# Substitutions in a nanobody against a Streptomyces recombinase domain protein

The target is a resolvase/invertase-type recombinase catalytic domain-containing protein from Streptomyces.

Target sequence: MPDDVIVGYLRRLDGTDDNAVRQLVLAMRNFADAKRLVLTMVFVEQEPGVTSTLGTMTRYCLRHGIRQVVVPSALHLNRLPGLAALSRELLAQSIGGQVWIATGGEDA

Starting nanobody (VHH) sequence, numbered sequentially along the chain: EVQLVESGGGVVQPGGSLRLSCAASGFTVSSYKMSWVRQAPGKGPEWVSSISARSGDTLYADSVKGRFTISRDNSKNTLYLQMNSLRPEDTALYYCAKEALQGGIFTMYSSQGTLVTVSS

Here is the predicted structure of the unmutated complex.
């Protein structure tokens, strides 16, 4: 499995239409390109209060040896900054790799 | 194998026109949402226009509305962007994209792009 593969994860937050999703994907692609990583797909959590797509992504990463994930901002992991930071660390541990924040909001 | 090949970029004076083409192979253009995206030097990518699968409904960014027209020719399996009244701020790498969202998975297969430069 190539070490240069990265997948994206985002949530449809309130007011996030298809155009906003596209812009978030493009931002994550630009981030990946700057790191010399290839963004191959983006997992989109369509429903509020659900993490089934995050689970599917995690299983996909484990199956394919993908160790890199990017999110647009910490808010896509949790609206509460402390919980977003915990989620980021737990996800990184689960895939044996790294979870990146594309917008530079890495403090969450 | 999915391929997207663009042409039609180049240098043009302000107020001029260009028509970009994106020839698709490995899939049917009318079966997917297709988009034009641009990236100006030193800036992030900006969505320009989309045409919906099947019905062909079109959408445009406010910055290009009234000047740009997206279309497709299903007999040639080709996507077009007609760009009129070009301005220096339209200078960018333009690329076409095939979009899909199925089962919570979004994919966007993009072409390499064609450079459009609008300058005196």
């Amino acid at each position: 499995m190539p070490d240069d593969v990265i997948v994206g994860y985002l949530r449809r937050l309130d007011g996030t239409d298809d155009n906003a999703v596209r812009q978030l994907v493009l931002a994550m692609r630009n981030f990946a390109d700057a790191k010399r990583l290839v963004l191959t797909m983006v997992f989109v959590e369509q429903e509020p209060g659900v993490t089934s797509t995050l689970g599917t992504m995690t299983r996909y990463c484990l199956r394919h040896g993908i160790r890199q994930v990017v999110v647009p901002s910490a808010l896509h992991l949790n609206r509460l900054p402390g919980l977003a930071a915990l989620s980021r660390e737990l996800l990184a541990q689960s895939i044996g790799g790294q979870v990146w924040i594309a917008t530079g909001g890495e403090d969450a | 194998e999915v391929q997207l090949v663009e042409s039609g970029g180049g240098v043009v004076q302000p107020g001029g026109s260009l028509r970009l083409s994106c020839a698709a192979s490995g899939f049917t253009v009318s079966s997917y949402k297709m988009s034009w995206v641009r990236q100006a030097p030193g800036k992030g990518p900006e969505w320009v226009s989309s045409i919906s699968a099947r019905s062909g409904d079109t959408l445009y960014a406010d910055s290009v509305k009234g000047r740009f027209t997206i279309s497709r020719d299903n007999s040639k399996n080709t996507l077009y962007l007609q760009m009129n009244s070009l301005r220096p701020e339209d200078t960018a790498l333009y690329y076409c994209a095939k979009e899909a969202l199925q089962g919570g998975i979004f994919t966007m297969y993009s072409s390499q792009g064609t450079l459009v430069t609008v300058s005196s």

The structures and binding effects described here, however plausible, are computed predictions and not measurements.

Round 1. The substitution modeled is nanobody Met108 to Tyr, and it appears to impair binding. In the parent sequence, Met108 lies against target Arg22 and Arg29, and its backbone forms a hydrogen bond to Arg29. The tyrosine variant cannot be placed reliably on the target, which suggests that a rigid ring fits beside these helical arginines less well than a flexible chain. Met108 is retained.

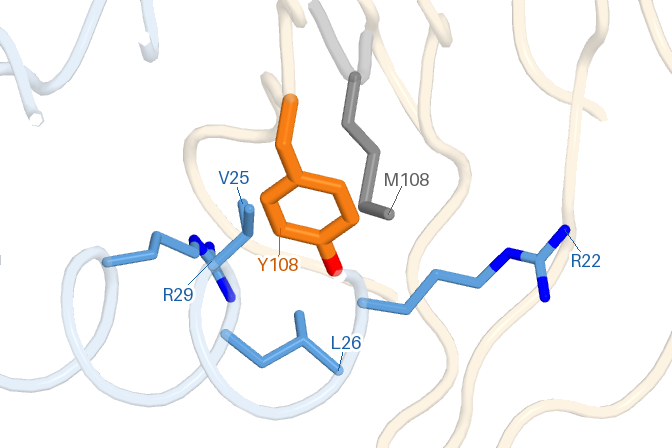
Met108 to Tyr, with the old side chain in gray, the new one in orange, and target Arg22, Val25, Leu26 and Arg29 in blue. These views use one predicted model apiece and draw its polar contacts as dashes; some don't hold up in repeat predictions, and the text doesn't count them.

Round 2. Changing Glu99 to Ser is predicted to destabilize the complex severely. Nanobody Glu99 rests against target Arg22 and forms a salt bridge with it, whereas the serine variant has no well-defined binding mode. Serine is short and neutral, so it probably supplies neither the reach nor the charge to pair with the arginine. The parent sequence stands.

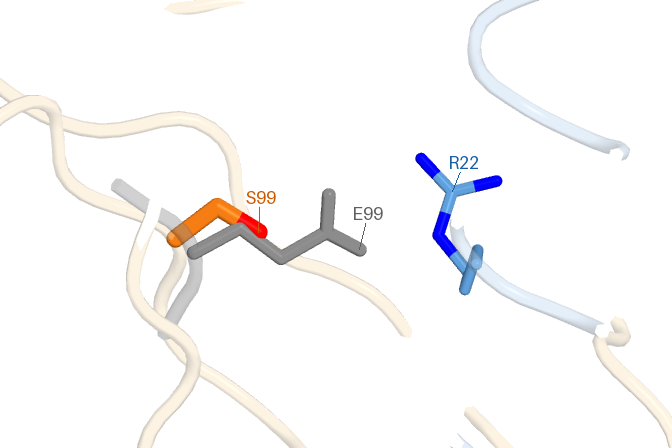
Glu99 to Ser, overlaid on the parent pose, with target Arg22.

Round 3. The predicted consequence of Glu99 to Val is weakened binding. Valine offers a nonpolar surface but cannot reproduce the salt bridge to target Arg22, and no dependable arrangement of the complex emerges. The penalty is smaller than with serine, a difference the contacts do not explain. The substitution is dropped.

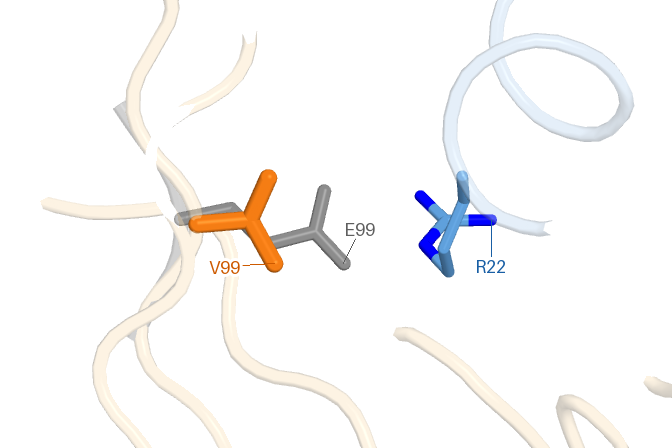
Glu99 to Val, superimposed on the parent pose beside target Arg22.

Round 4. When Glu99 to Trp is modeled, it appears to impair binding. Tryptophan can in principle stack against an arginine, yet the glutamate's pairing with target Arg22 gives way to an uncertain placement. Small, branched and aromatic replacements all fall short, which points to the negative charge as the property that matters. Glu99 is kept.

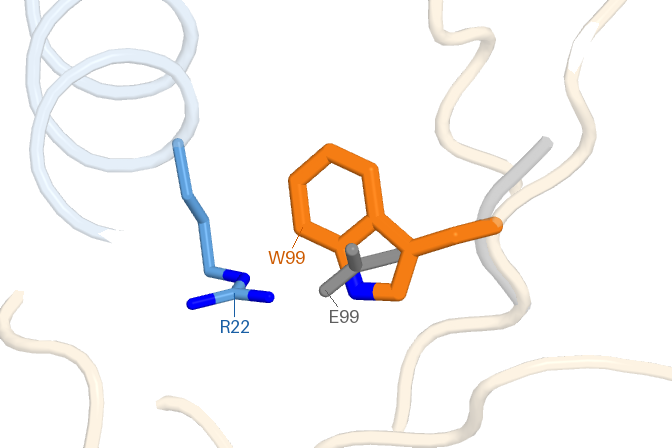
Glu99 to Trp and target Arg22, with the variant laid onto the parent pose.

Round 5. The computed outcome of Met108 to Gln is a less stable complex. The packing of methionine against target Arg22 and Arg29 has no clear counterpart, because the variant's position on the target is unresolved. Glutamine is similar in length and flexibility but ends in a polar amide, so the nonpolar character of methionine seems to count as well as its shape. The parent sequence is unchanged.

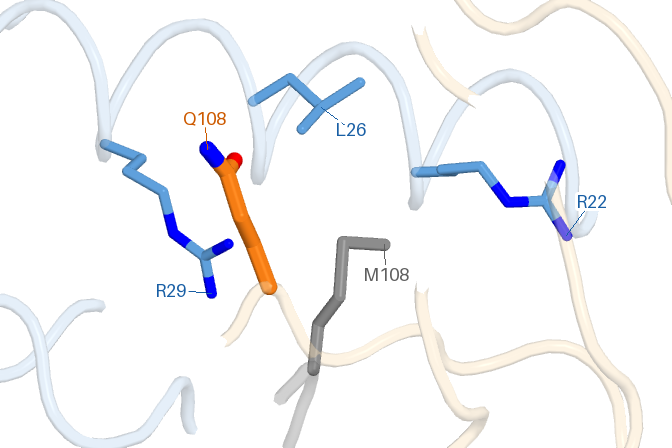
Met108 to Gln, overlaid on the parent pose, with target Arg22, Leu26 and Arg29.

Round 6. The expected consequence of Met108 to Phe is weaker binding. Phenylalanine is hydrophobic, but it yields no trustworthy fit where methionine meets target Arg22 and Arg29. Since it lacks the hydroxyl of tyrosine and still loses ground, the bulk and rigidity of the ring are the likelier problem in both variants. Methionine stays.

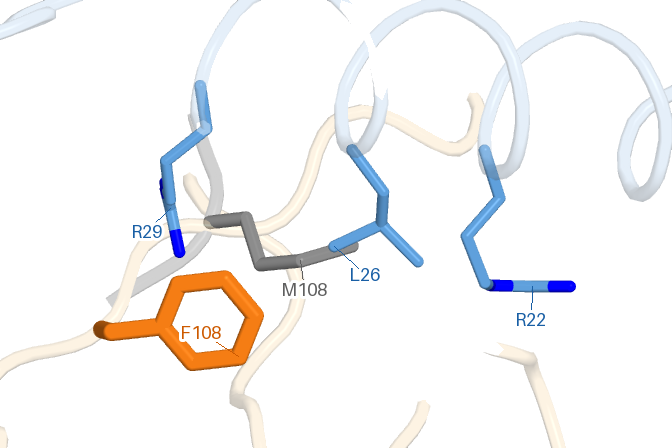
Met108 to Phe, superimposed on the parent pose near target Arg22, Leu26 and Arg29.

Round 7. Modeled in this round is Leu101 to Trp, and it appears to enhance binding greatly. Leucine contacts only target Val44, on a strand, while tryptophan keeps that contact and also reaches target Val21, on a helix. The broad indole ring probably buries more hydrophobic surface by spanning the two valines. Trp101 enters the parent sequence.

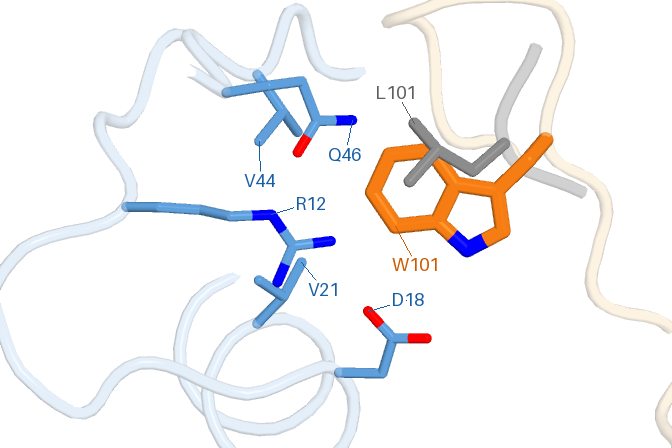
Leu101 to Trp, with target Arg12, Asp18, Val21, Val44 and Gln46.

Round 8. Changing Gly104 to Phe is predicted to destabilize the complex sharply. Nanobody Gly104 makes a backbone-to-backbone hydrogen bond with target Val44, and the phenylalanine variant finds no settled position. Glycine permits close approach and backbone angles that other residues disfavor, so a bulky side chain may prevent the loop from lying along the target strand. Gly104 is retained.

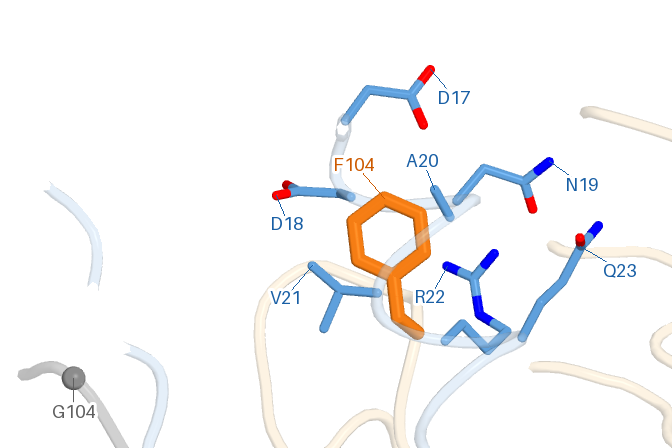
Gly104 to Phe, laid onto the parent pose, with target residues Asp17 through Gln23.

Round 9. The computed consequence of Ile105 to Leu is much weaker binding. Isoleucine sits against Met41 and Phe43 on the target strand, but with leucine the complex is no longer predicted with confidence. The two residues are isomers of similar hydrophobicity, so shape is the probable cause: branching at the beta carbon may suit both this surface and an extended backbone. The substitution is not carried forward.

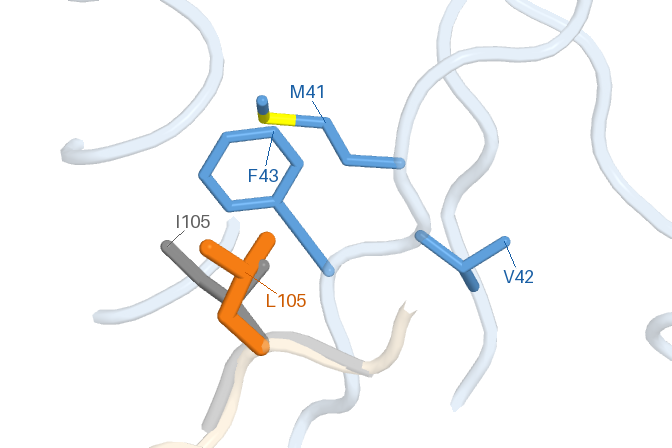
Ile105 to Leu, with target Met41, Val42 and Phe43.

Round 10. When Ala53 to Gly is modeled, it appears to enhance binding. Neither residue makes a persistent contact with the target, so the contacts do not account for the gain. An indirect effect on the conformation of this nanobody loop is possible. Gly53 joins Trp101 in the parent sequence.

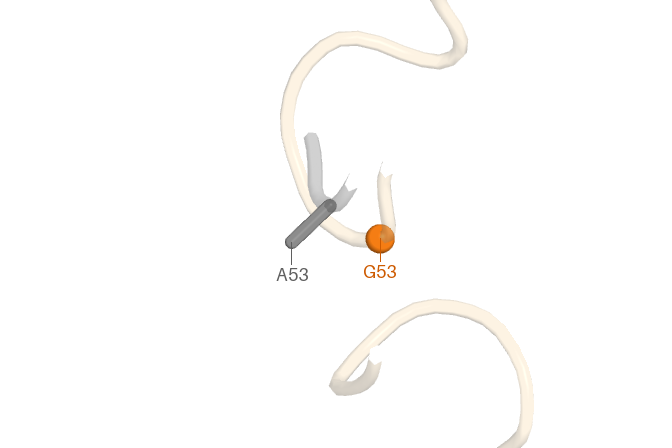
Ala53 to Gly, with no target residue close enough to be drawn.

Round 11. Changing Gln102 to Arg leaves the predicted stability of the complex about the same. Although this nanobody position adjoins Trp101, neither glutamine nor arginine engages the target consistently, which may be why the added positive charge is tolerated. The parent sequence keeps Gln102.

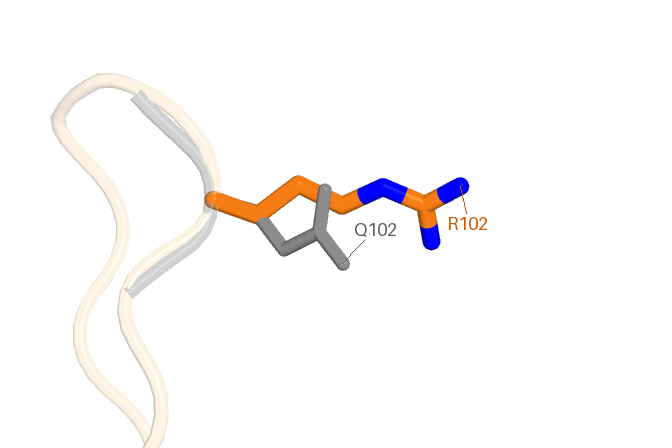
Gln102 to Arg, with no target residue near enough to show.

Round 12. The predicted consequence of Ser50 to Gly is greatly weakened binding. Nanobody Ser50 only grazes target Arg22, and glycine has no lasting target contact. So small a change in contact hardly explains so large a loss. Serine may instead support the nanobody's local structure, since glycine tends to destabilize beta strands. Ser50 is kept.

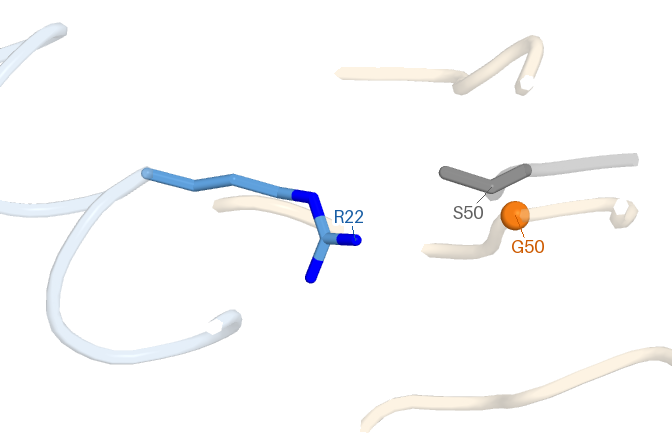
Ser50 to Gly, with target Arg22.

Round 13. The substitution modeled here is Phe106 to Tyr, and it appears to enhance binding. Both residues lie against target Val25 and form a backbone-to-backbone hydrogen bond with target Val42. The aromatic packing is thus preserved, but no new contact explains the improvement. The hydroxyl may simply suit a partly exposed ring edge. Tyr106 is adopted into the parent sequence.

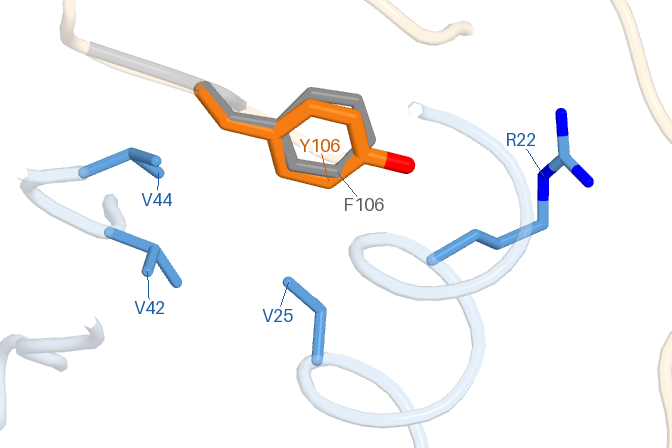
Phe106 to Tyr, with target Arg22, Val25, Val42 and Val44.

Round 14. The computed outcome of Met108 to Trp is a strongly destabilized complex. In the current parent sequence, methionine contacts target Arg22, Leu26 and Arg29. Tryptophan instead contacts target Val25 and Leu26, leaving both arginines, and nanobody Glu99 also loses its packing against Arg22. The large ring seems to disturb the arrangement around that arginine, in keeping with the poor showing of the other aromatic residues here. Met108 remains.

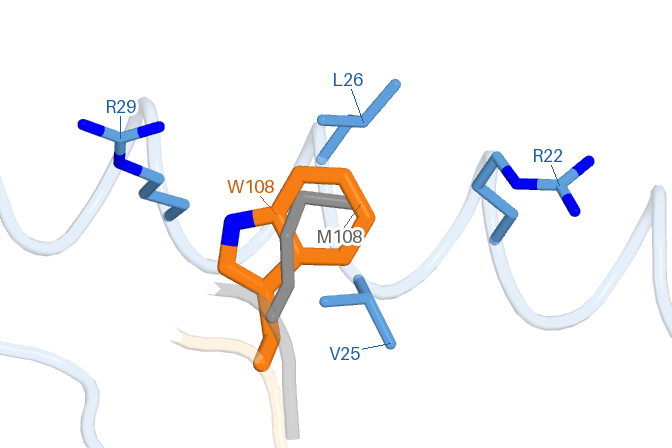
Met108 to Trp, with target Arg22, Val25, Leu26 and Arg29.

Round 15. The expected consequence of Tyr106 to Ile is far weaker binding. Tyrosine links two parts of the target, with its side chain on helical Val25 and its backbone bonded to Val42 in the strand, whereas the isoleucine variant has no reliable placement. As both phenylalanine and tyrosine make these contacts, the position seems to need a flat aromatic ring, and hydrophobicity alone appears insufficient. Tyr106 is retained.

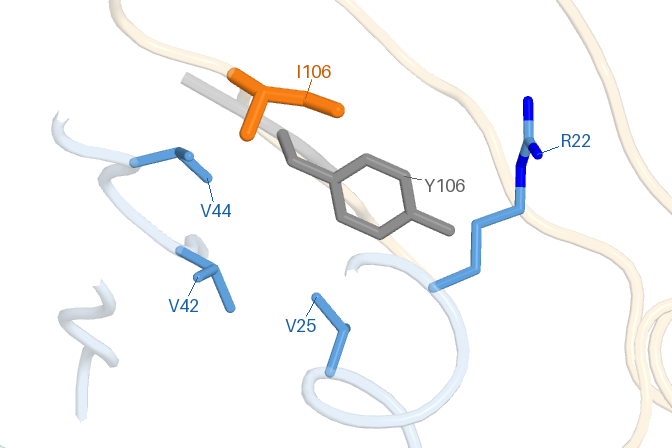
Tyr106 to Ile, with target Arg22, Val25, Val42 and Val44.

Round 16. When Ser35 to Tyr is modeled, it appears to impair binding severely. Nanobody Ser35 makes only marginal contact with target Arg22, and the tyrosine variant gives no convincing complex. A light contact need not mean that there is room to fill, and the ring may crowd the arginine or neighboring nanobody side chains. The parent sequence keeps Ser35.

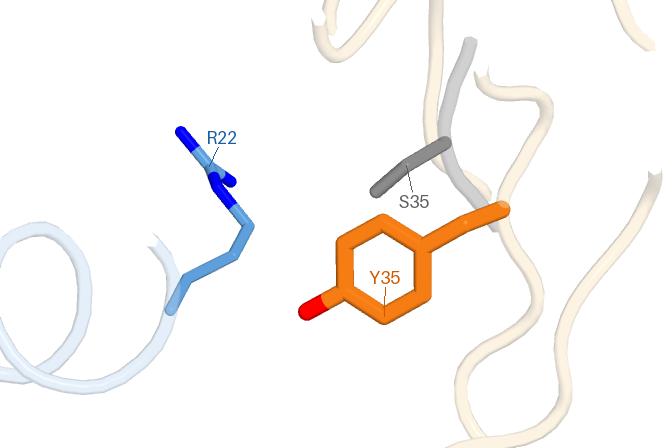
Ser35 to Tyr, with target Arg22.

Round 17. Changing Trp101 to Phe is predicted to destabilize the complex. In the parent sequence, tryptophan now contacts target Asp18, Val21 and Val44. Phenylalanine keeps Val44 and picks up Gln46 in a target loop, but it loses both helical residues. Like leucine, it seems too small to span strand and helix together. Trp101 is kept.

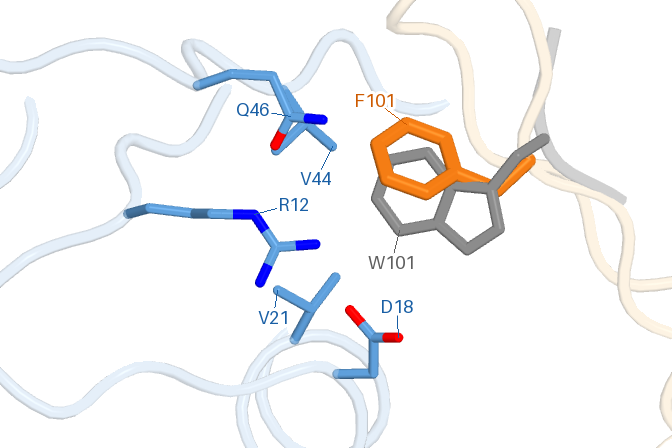
Trp101 to Phe, with target Arg12, Asp18, Val21, Val44 and Gln46.

The best design overall combines Ala53 to Gly, Leu101 to Trp and Phe106 to Tyr. It is predicted to bind far better than the starting nanobody, and its interface is modeled with confidence.

Final sequence: EVQLVESGGGVVQPGGSLRLSCAASGFTVSSYKMSWVRQAPGKGPEWVSSISGRSGDTLYADSVKGRFTISRDNSKNTLYLQMNSLRPEDTALYYCAKEAWQGGIYTMYSSQGTLVTVSS

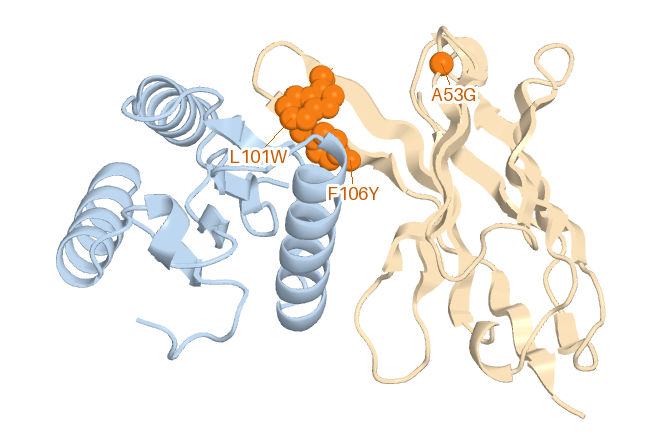
The whole final complex, with the target in pale blue, the nanobody in pale orange, and the side chains that differ from the start as orange spheres.

The predictions favor a binder that holds the target's helical face, from Asp18 to Asn30, together with its strand from Met41 to Val44. Two aromatic nanobody residues join these surfaces. Position 101 does best with tryptophan, whose ring reaches both and brings the largest predicted gain, and position 106 prefers tyrosine to phenylalanine. Along the strand, the backbones of nanobody Gly104 and Tyr106 form hydrogen bonds with target Val44 and Val42, respectively. Beta-branched Ile105 covers target Met41 and Phe43, and nanobody Thr107 also rests on Met41.

On the helix, the predictions favor a negative charge at nanobody position 99 to pair with target Arg22, and a flexible, nonpolar methionine at 108 to lie along target Arg22, Leu26 and Arg29. Further contacts appear in the final model but are untested by substitution. Nanobody Val37 and Pro45 pack against target Leu26, and nanobody Trp47 against target Arg22. Hydrogen bonds join nanobody Gln39 to target Asn30, and nanobody Tyr95 and Ser110 to target Arg29.

The changes to avoid in the nanobody, on these predictions, are a neutral residue at 99, an aromatic ring or polar amide at 108, a smaller side chain at 101, bulk at 104, leucine at 105 and loss of the ring at 106. Ser35 and Ser50 are best left in place despite their slight contact with target Arg22. Away from the contacts, position 102 accepts glutamine or arginine, and glycine is favored over alanine at 53.